Target, beta-phosphoglucomutase from Bacilli: MTTLIKGFVFDLDGVITDTARFHYQAWKKVAHDELGIDINPAVNEKLKGVSRMDSLNVILKFGGKENAYTDTEKREFATEKNDLYKSLIKQMTPADILPGISNFLQAITKAGYPMSLASASRNAPFIIERLELGEYFAAIVDPATLSKGKPDPEIFEKAADLIHSPYADTVGLEDAVAGIEGIQRAGMFAVGVGKPEVLGKADILFPDTAHLDLAKIEAAFAEKRK

Starting binder, a nanobody (VHH): QVQLQESGGGLVQAGGSLRLSCAASGRFLWISAMGWYRQAPGKERELVATIMALGVAIYADSVRGRFTIARDNAKNTVYLQMNSLNPEDTAVYYCNAHGLLVGDFSMKEYWGQGTQVTVSS

Computed backbone of the complex, before any changes:
């Protein structure tokens, strides 16, 4: 018995757009100006996919200052970083959409599939508005409703629930190992974007967003359901 | 500051039709989805239909083929055409919208007050 796809769930970063540079710029400035710590790209790699407070603790450990500040002071630094990040993302335009994504979203819409966004960022709706992609997404997960982070399936389950897509009939797109795990633990079909040595557990893998192909995803989905 | 204004409910005989409408007011940057849920006495609220800005619609199985959802983006208004009504469709029907307001970074969910639909046998 063959079952058709009922919905798509997207991660934001590494799939729709890349906000990592804005996060890095915001952390780099706050770390330098407020903490006296000069972070670098190697430290930034440790911040990807990490909460704001955990990111601050990584930075403080790097700078040998993990015990220098109270929890209240840490929250103030994290708030300052988020405010700077918000100002940076106001500069985003449709040029920040990753290659091939506009065409891919159009193909999904033309095929009649609903889409939702599974981002832990409270700023995701604003970013989508800046990218002029709002009309494609029926819903965006509210991070305030989440109790757990990836690789827990919760965010993907909530994203599918918002578009009323049964989990087994849902396709999830991710570029990170924890995200692929979360999609598969939710019982969904996992599309990975990235390197096979990193994301080889995905149900289908594309080397980058420019290669995303709806017909190939539909074919792979149908084959797996056999 | 946001209001969802429902209209078009009422009493109708089985086999009849009704058309619901709901206008969303507020300073929205965009509204991602608009739709209808219903709640019969003693039951949980359930999806009836929802529609995205570009016209992709989702229907509950119980209404597929009988109900049609449509949306007028210029008026921020959603419509539900309900045909071939039966007594099991009797419920309070609630308008629902997900939207981003001017000045906000996060999307919020909004609900109407509900409109009664009663289908007599």
């Amino acid at each position: 018995m063959t079952t058709l796809i009922k919905g798509f769930v997207f991660d934001l970063d590494g799939v729709i757009t890349d906000t990592a540079r804005f996060h890095y710029q915001a952390w780099k400035k706050v770390a330098h100006d407020e903490l006296g710590i000069d972070i670098n790209p190697a430290v930034n790699e440790k911040l990807k996919g990490v909460s704001r407070m955990d990111s601050l603790n990584v930075i403080l450990k790097f700078g040998g200052k993990e015990n220098a500040y109270t929890d209240t002071e840490k929250r103030e630094f994290a708030t300052e970083k988020n405010d700077l990040y918000k100002s940076l993302i106001k500069q985003m335009t449709p040029a920040d959409i990753l290659p091939g994504i506009s065409n891919f979203l159009q193909a999904i819409t033309k095929a009649g599939y609903p889409m939702s966004l599974a981002s832990a960022s409270r700023n995701a709706p604003f970013i989508i508005e800046r990218l002029e992609l709002g009309e494609y997404f029926a819903a965006i997960v509210d991070p305030a409703t989440l109790s757990k982070g990836k690789p827990d399936p919760e965010i993907f389950e909530k994203a599918a629930d918002l578009i009323h897509s049964p989990y087994a009939d849902t396709v999830g797109l991710e570029d990170a190992v924890a995200g692929i795990e979360g999609i598969q633990r939710a019982g969904m079909f996992a599309v990975g974007v990235g390197k096979p040595e990193v994301l080889g557990k995905a149900d289908i893998l594309f080397p980058d967003t420019a290669h995303l192909d709806l017909a190939k995803i539909e074919a792979a989905f149908a084959e797996k359901r056999k | 500051q946001v209001q969802l204004q429902e209209s078009g409910g009422g009493l109708v005989q089985a086999g009849g039709s009704l058309r619901l409408s709901c206008a969303a007011s507020g300073r929205f940057l965009w509204i991602s989805a608009m739709g209808w849920y219903r709640q019969a006495p003693g039951k949980e609220r359930e999806l009836v239909a929802t529609i995205m800005a570009l016209g992709v619609a989702i229907y509950a199985d119980s209404v597929r083929g009988r109900f049609t959802i449509a949306r007028d983006n210029a008026k921020n208004t959603v419509y539900l055409q309900m045909n071939s009504l039966n007594p099991e469709d009797t419920a309070v029907y609630y308008c629902n919208a997900h939207g981003l307001l001017v000045g906000d970074f996060s999307m919020k969910e909004y609900w109407g007050q509900g409109t009664q639909v009663t289908v007599s046998s």

The site is made mostly of helices and loops. It includes a helical patch around target Lys86, Ile89, Pro125 and Phe126, the stretch from Gly134 to Ile140, and a flank formed by Pro114, Ile163 and His164. The nanobody meets it with all three CDRs and with framework residues Tyr37 and Leu47. Residues are numbered sequentially along each chain, not by an antibody scheme, and all mutations are in the binder. Every structure and binding outcome described here is computed, and none is measured.

The first candidate, Met52→Leu in CDR2, is predicted to bind much more weakly than the starting design. The methionine lies against target Pro114 and Ala138, whereas the leucine variant yields no reliable model of the complex. A flexible, unbranched chain may fit between these residues in a way that a branched one cannot. The starting design remains the running best.

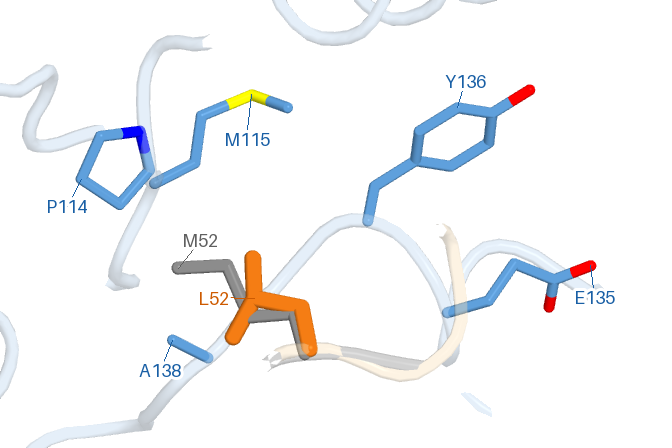
Met52→Leu near target Pro114 and Ala138, with the old side chain in gray, the new one in orange and the target's residues in blue. Throughout, dashed lines are the polar contacts of just the one model drawn; the discussion ignores those that don't recur across predictions.

Ser32→Ile, in CDR1, underperforms in silico. The serine rests on target Ala138 and hydrogen-bonds to its backbone. Isoleucine removes the hydroxyl and adds bulk close to the target's main chain. Crowding is a plausible cause, although the variant's placement is too uncertain to show it.

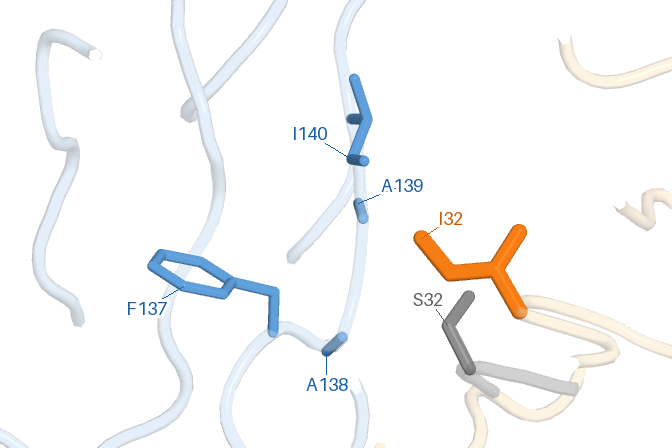
Ser32→Ile beside target Phe137, Ala138 and Ala139.

With Leu54→Asp, predicted affinity is far lower. This CDR2 leucine covers target Thr109, Glu135 and Tyr136, and no dependable binding mode emerges once it is replaced. Aspartate offers less surface for packing and would bring a negative charge near Glu135, both of which probably count against it.

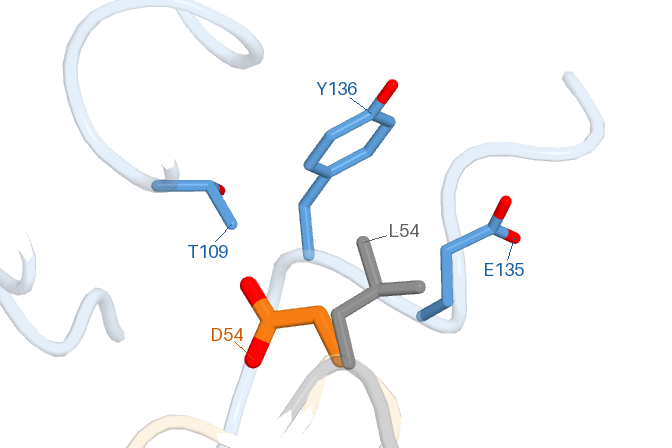
Leu54→Asp, laid onto the earlier design's pose, with target Thr109, Glu135 and Tyr136.

Ile58→Val leaves predicted binding essentially unchanged. The CDR2 isoleucine touches target Pro114, Ile163 and His164, while the shorter valine reaches only Pro114. Elsewhere, binder Phe105 loses contact with target Asn123. A smaller hydrophobic residue appears sufficient here, but it brings no gain and is not adopted.

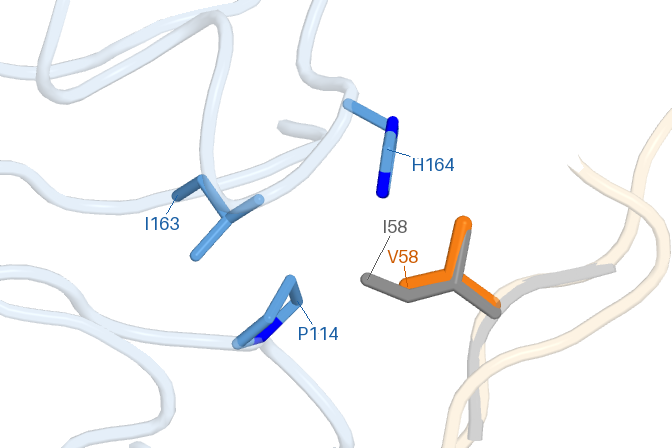
Ile58→Val with target Pro114, Ile163 and His164.

The modelled interface deteriorates sharply with Ala33→Ile. The alanine, in CDR1, sits directly against target Ala138, and the isoleucine variant cannot be placed with confidence. A side chain that branches so near the backbone may obstruct this close approach.

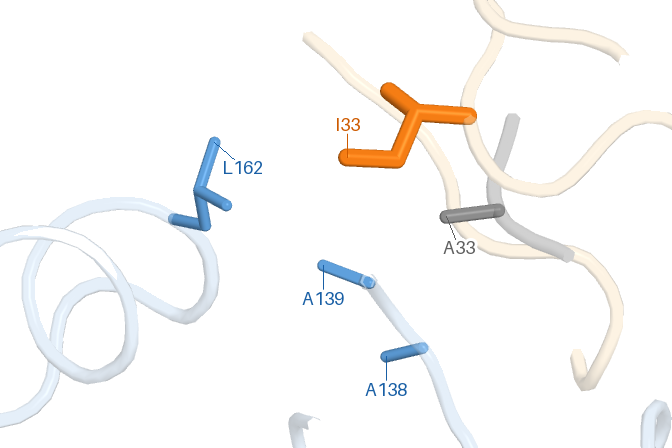
Ala33→Ile near target Ala138, Ala139 and Leu162.

The next candidate combines Leu29→Ser with Phe105→Tyr and outperforms the running best in silico. In CDR1, the serine touches target Glu129 as the leucine did. In CDR3, the tyrosine preserves the phenylalanine's packing against target Lys86, Ile89, Asn123 and Phe126, along with its main-chain hydrogen bond to Phe126. It also gains a hydrogen bond to the backbone of Lys86. That bond is an attractive explanation, but neither mutation is tested alone, so the credit cannot be divided. Both are carried forward in the new running best.

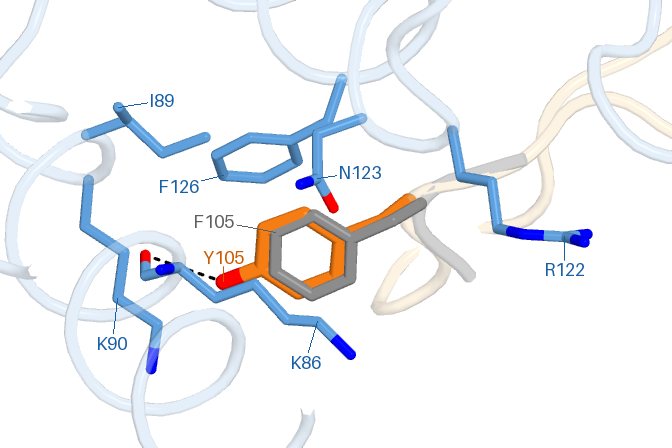
Phe105→Tyr among target Lys86, Ile89, Asn123 and Phe126.

Ile58→Ser is predicted to weaken binding greatly. The isoleucine's contacts with target Pro114, Ile163 and His164 give way to a complex with no trustworthy arrangement. Since valine is tolerated, the position seems able to spare a little length but not its hydrophobic character.

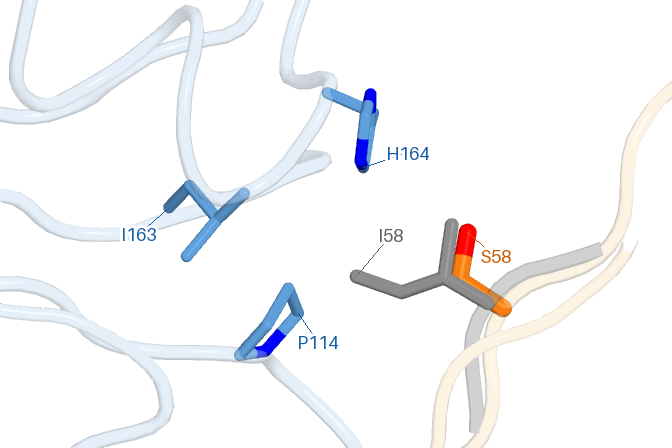
Ile58→Ser, superposed on the earlier design's pose, with target Pro114, Ile163 and His164.

Together, Ser32→Val and Leu100→His underperform by a wide margin in silico. The running best has the serine bonded to the backbone of target Ala138 and the CDR3 leucine lying on target Pro125 and Glu129. The variant has no reliable placement. Valine could crowd position 32, as isoleucine may, or the more polar histidine could pack poorly on the proline, and the pair cannot distinguish these possibilities.

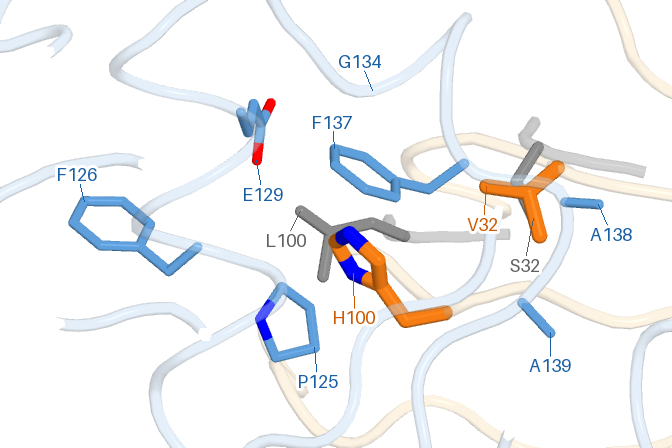
Ser32→Val and Leu100→His, with target Pro125, Glu129 and Ala138.

Ser106→Glu is predicted to strengthen binding. The CDR3 serine hydrogen-bonds to the backbone of target Arg122, whereas the glutamate packs against that arginine and forms a salt bridge with it. A longer, negatively charged side chain complements the arginine, which probably more than repays the lost hydrogen bond. Glu106 joins the running best.

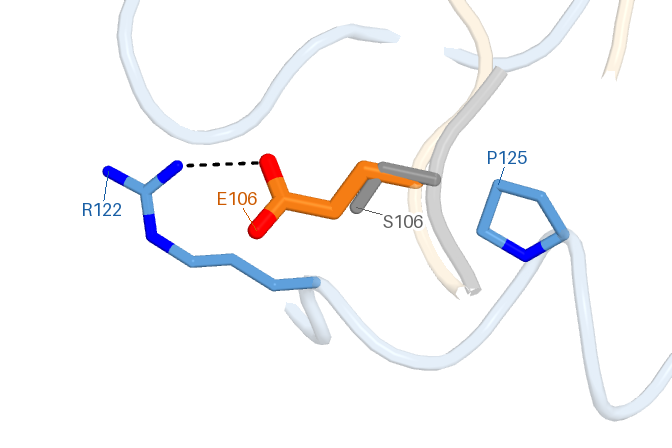
Ser106→Glu beside target Arg122 and Pro125.

For Ala33→Asp with Asp104→Gly, predicted affinity falls steeply. In the running best, Ala33 packs on target Ala138 and shares a main-chain hydrogen bond with it, but the aspartate makes only glancing contact. Position 104, in CDR3, merely grazes target Phe126 before and after. Binder Trp30 shifts from target Glu129 toward Pro125 and the backbone of Gly134, while binder Tyr37 and Tyr105 lose packing on target His164 and Ile89, respectively. A charge at the close-fitting position 33 is the likelier problem, although the glycine may also loosen CDR3.

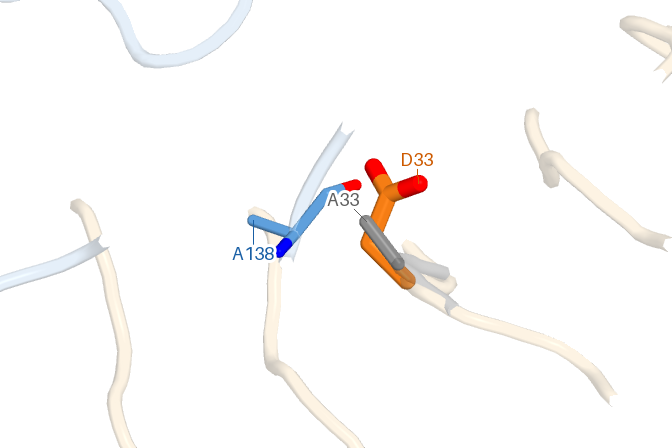
Ala33→Asp next to target Ala138.

Tyr105→Leu gives a candidate predicted to bind far more weakly. Leucine still touches target Phe126, but it loses the tyrosine's packing on Lys86 and Ile89 and its hydrogen bonds to the backbones of Lys86 and Phe126. Binder Trp30 again moves from target Glu129 toward Pro125 and Gly134. Because both phenylalanine and tyrosine span this helical patch, the reach and flat face of an aromatic ring appear to matter more than hydrophobicity alone.

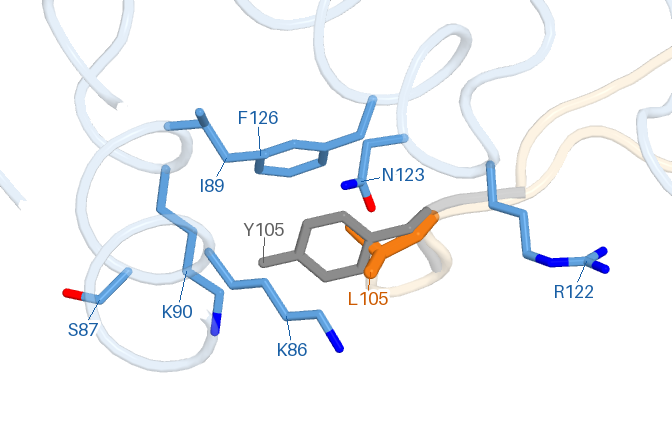
Tyr105→Leu with target Lys86, Ile89 and Phe126.

Ala53→Asn makes the modelled interface deteriorate markedly. Both residues touch target Glu135 from CDR2, and the amide adds no hydrogen bond to it. Binder Trp30 exchanges contact with target Glu129 for contact with Pro125. These small changes do not account for so large a loss, though the position may have little spare room.

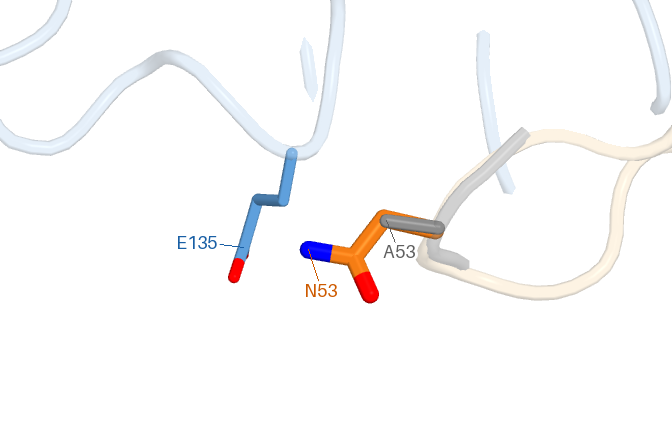
Ala53→Asn against target Glu135.

With Ser32→Gly, predicted affinity is much higher. The serine's packing and hydrogen bond at target Ala138 disappear, and the glycine only brushes Phe137 and Ala138. The gains occur at binder Trp30, which now packs on target Pro125 and Phe137 and hydrogen-bonds to the backbone of Pro125, although binder Leu100 loses contact with target Glu129. Removing the side chain may give CDR1 the room or flexibility to seat its tryptophan more fully. This reading also fits the poor showing of the candidates with isoleucine or valine here. Gly32 is carried into the running best.

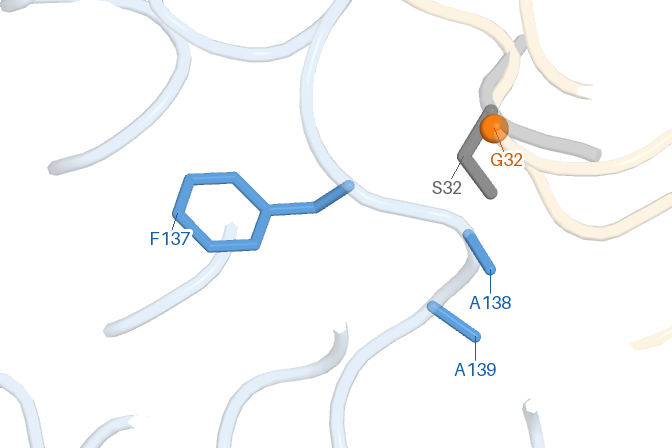
Ser32→Gly alongside target Phe137, Ala138 and Ala139.

Leu54→Arg performs about as well as the running best in silico. Arginine keeps the leucine's contacts with target Thr109, Glu135 and Tyr136, and adds a salt bridge to Glu135 and a hydrogen bond to Tyr136. Meanwhile, binder Trp30 loses contact with target Phe137. That loss, or the cost of stripping water from charged groups, may cancel the new bonds. Unlike aspartate, arginine offers a long aliphatic stem and a compatible charge, but the leucine stays.

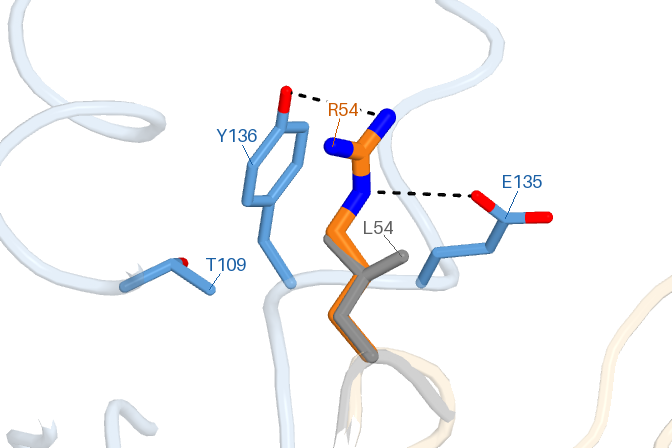
Leu54→Arg with target Thr109, Glu135 and Tyr136.

Asp104→Ser has no appreciable effect on predicted affinity. Either residue makes only marginal contact with target Phe126. The model loses the packing of binder Met52 on target Pro114 and the main-chain bond between binder Tyr105 and target Phe126, without an evident penalty. The charge at position 104 therefore seems dispensable, and the running best is unchanged.

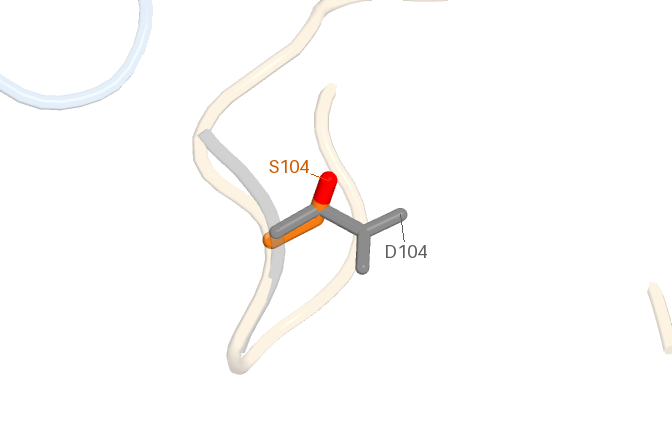
Asp104→Ser, with no target residue close enough to be drawn.

Pairing Ala53→Ile with Leu54→Gln is predicted to weaken binding severely. The isoleucine touches target Glu135, as the alanine did. The glutamine keeps Thr109 and hydrogen-bonds to the backbone of Glu135, but gives up the leucine's packing on Glu135 and Tyr136. Binder Trp30 loses its bond to target Pro125 and its contact with Phe137, and binder Tyr37 no longer packs on target His164, while binder Leu100 regains target Glu129. Added bulk at 53 would echo the asparagine result, but poorer packing at 54 could also be responsible.

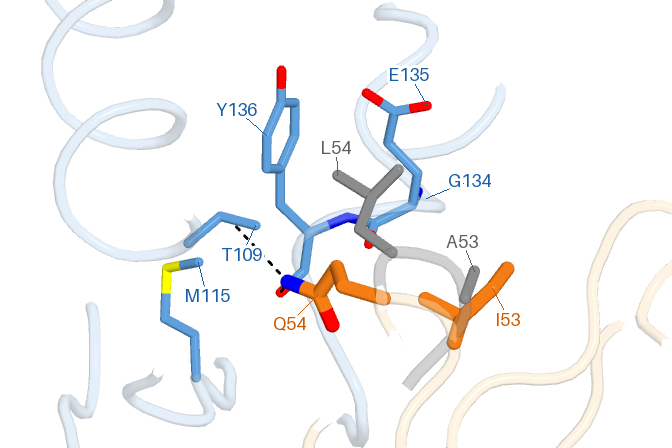
Ala53→Ile and Leu54→Gln near target Thr109, Glu135 and Tyr136.

The combination of Ala33→Phe and Ile58→Leu underperforms in silico. Phenylalanine preserves the alanine's packing and main-chain bond at target Ala138 and extends to Ile163. The leucine gives up Ile163 but retains Pro114 and His164. Binder Met52 gains contact with target Tyr136 and Phe137, whereas binder Trp30 and Val56 lose target Pro125 and Tyr113, respectively. The ring may be accommodated at the expense of neighbouring contacts, though its effect cannot be separated from the leucine's. Neither mutation is kept.

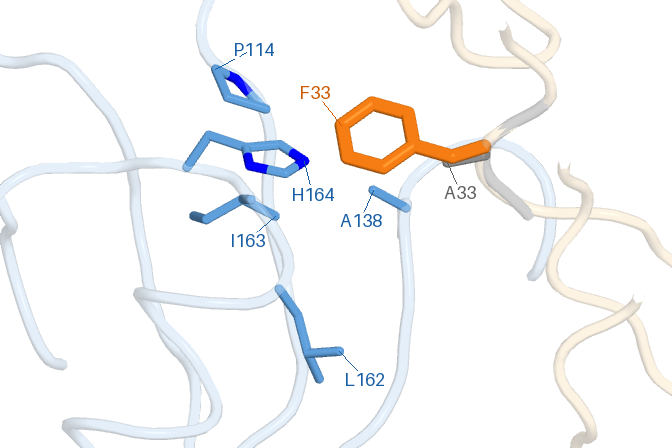
Ala33→Phe with target Pro114, Ala138 and Ile163.

The best design overall carries Leu29→Ser, Ser32→Gly, Phe105→Tyr and Ser106→Glu. Its interface is modelled with confidence, and it is predicted to bind much more tightly than the starting nanobody.

Final design: QVQLQESGGGLVQAGGSLRLSCAASGRFSWIGAMGWYRQAPGKERELVATIMALGVAIYADSVRGRFTIARDNAKNTVYLQMNSLNPEDTAVYYCNAHGLLVGDYEMKEYWGQGTQVTVSS

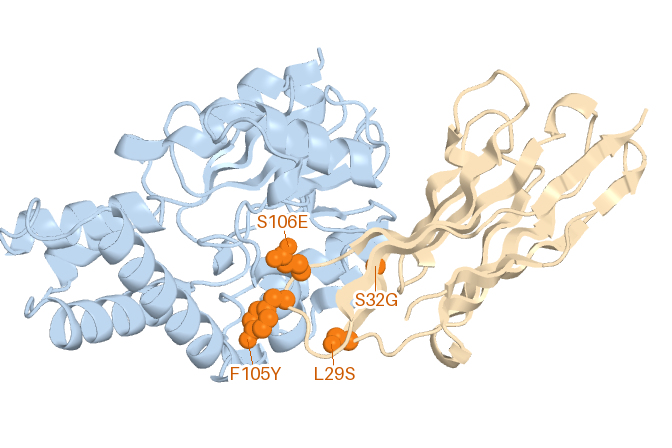
The whole final complex, with the target in pale blue, the binder in pale orange and the side chains that differ from the start as orange spheres.

Against this target, the predictions favor an interface built around well-seated aromatic residues. Binder Trp30 lies among target Pro125, Ile128, Glu129, Gly134, Phe137 and Ile140, and fits best with glycine at position 32. Position 105 calls for a ring that spans target Lys86, Ile89 and Phe126, with tyrosine also able to bond to the Lys86 backbone. Beside it, glutamate at 106 complements target Arg122. In CDR2, the models prefer methionine at 52 and a hydrophobic residue such as isoleucine or valine at 58, both against target Pro114. Position 54 accepts leucine or arginine over target Glu135 and Tyr136. Framework Tyr37 and Leu47 meet target His164, though neither is varied, and the peripheral position 104 accepts serine as readily as aspartate.

The predictions argue against residues larger than alanine at 33 and 53, branched side chains at 32, leucine at 52 or 105, aspartate at 54 and serine at 58. Where the binder runs close to the target's backbone around Ala138, they favor small residues that leave room for the larger side chains nearby to settle.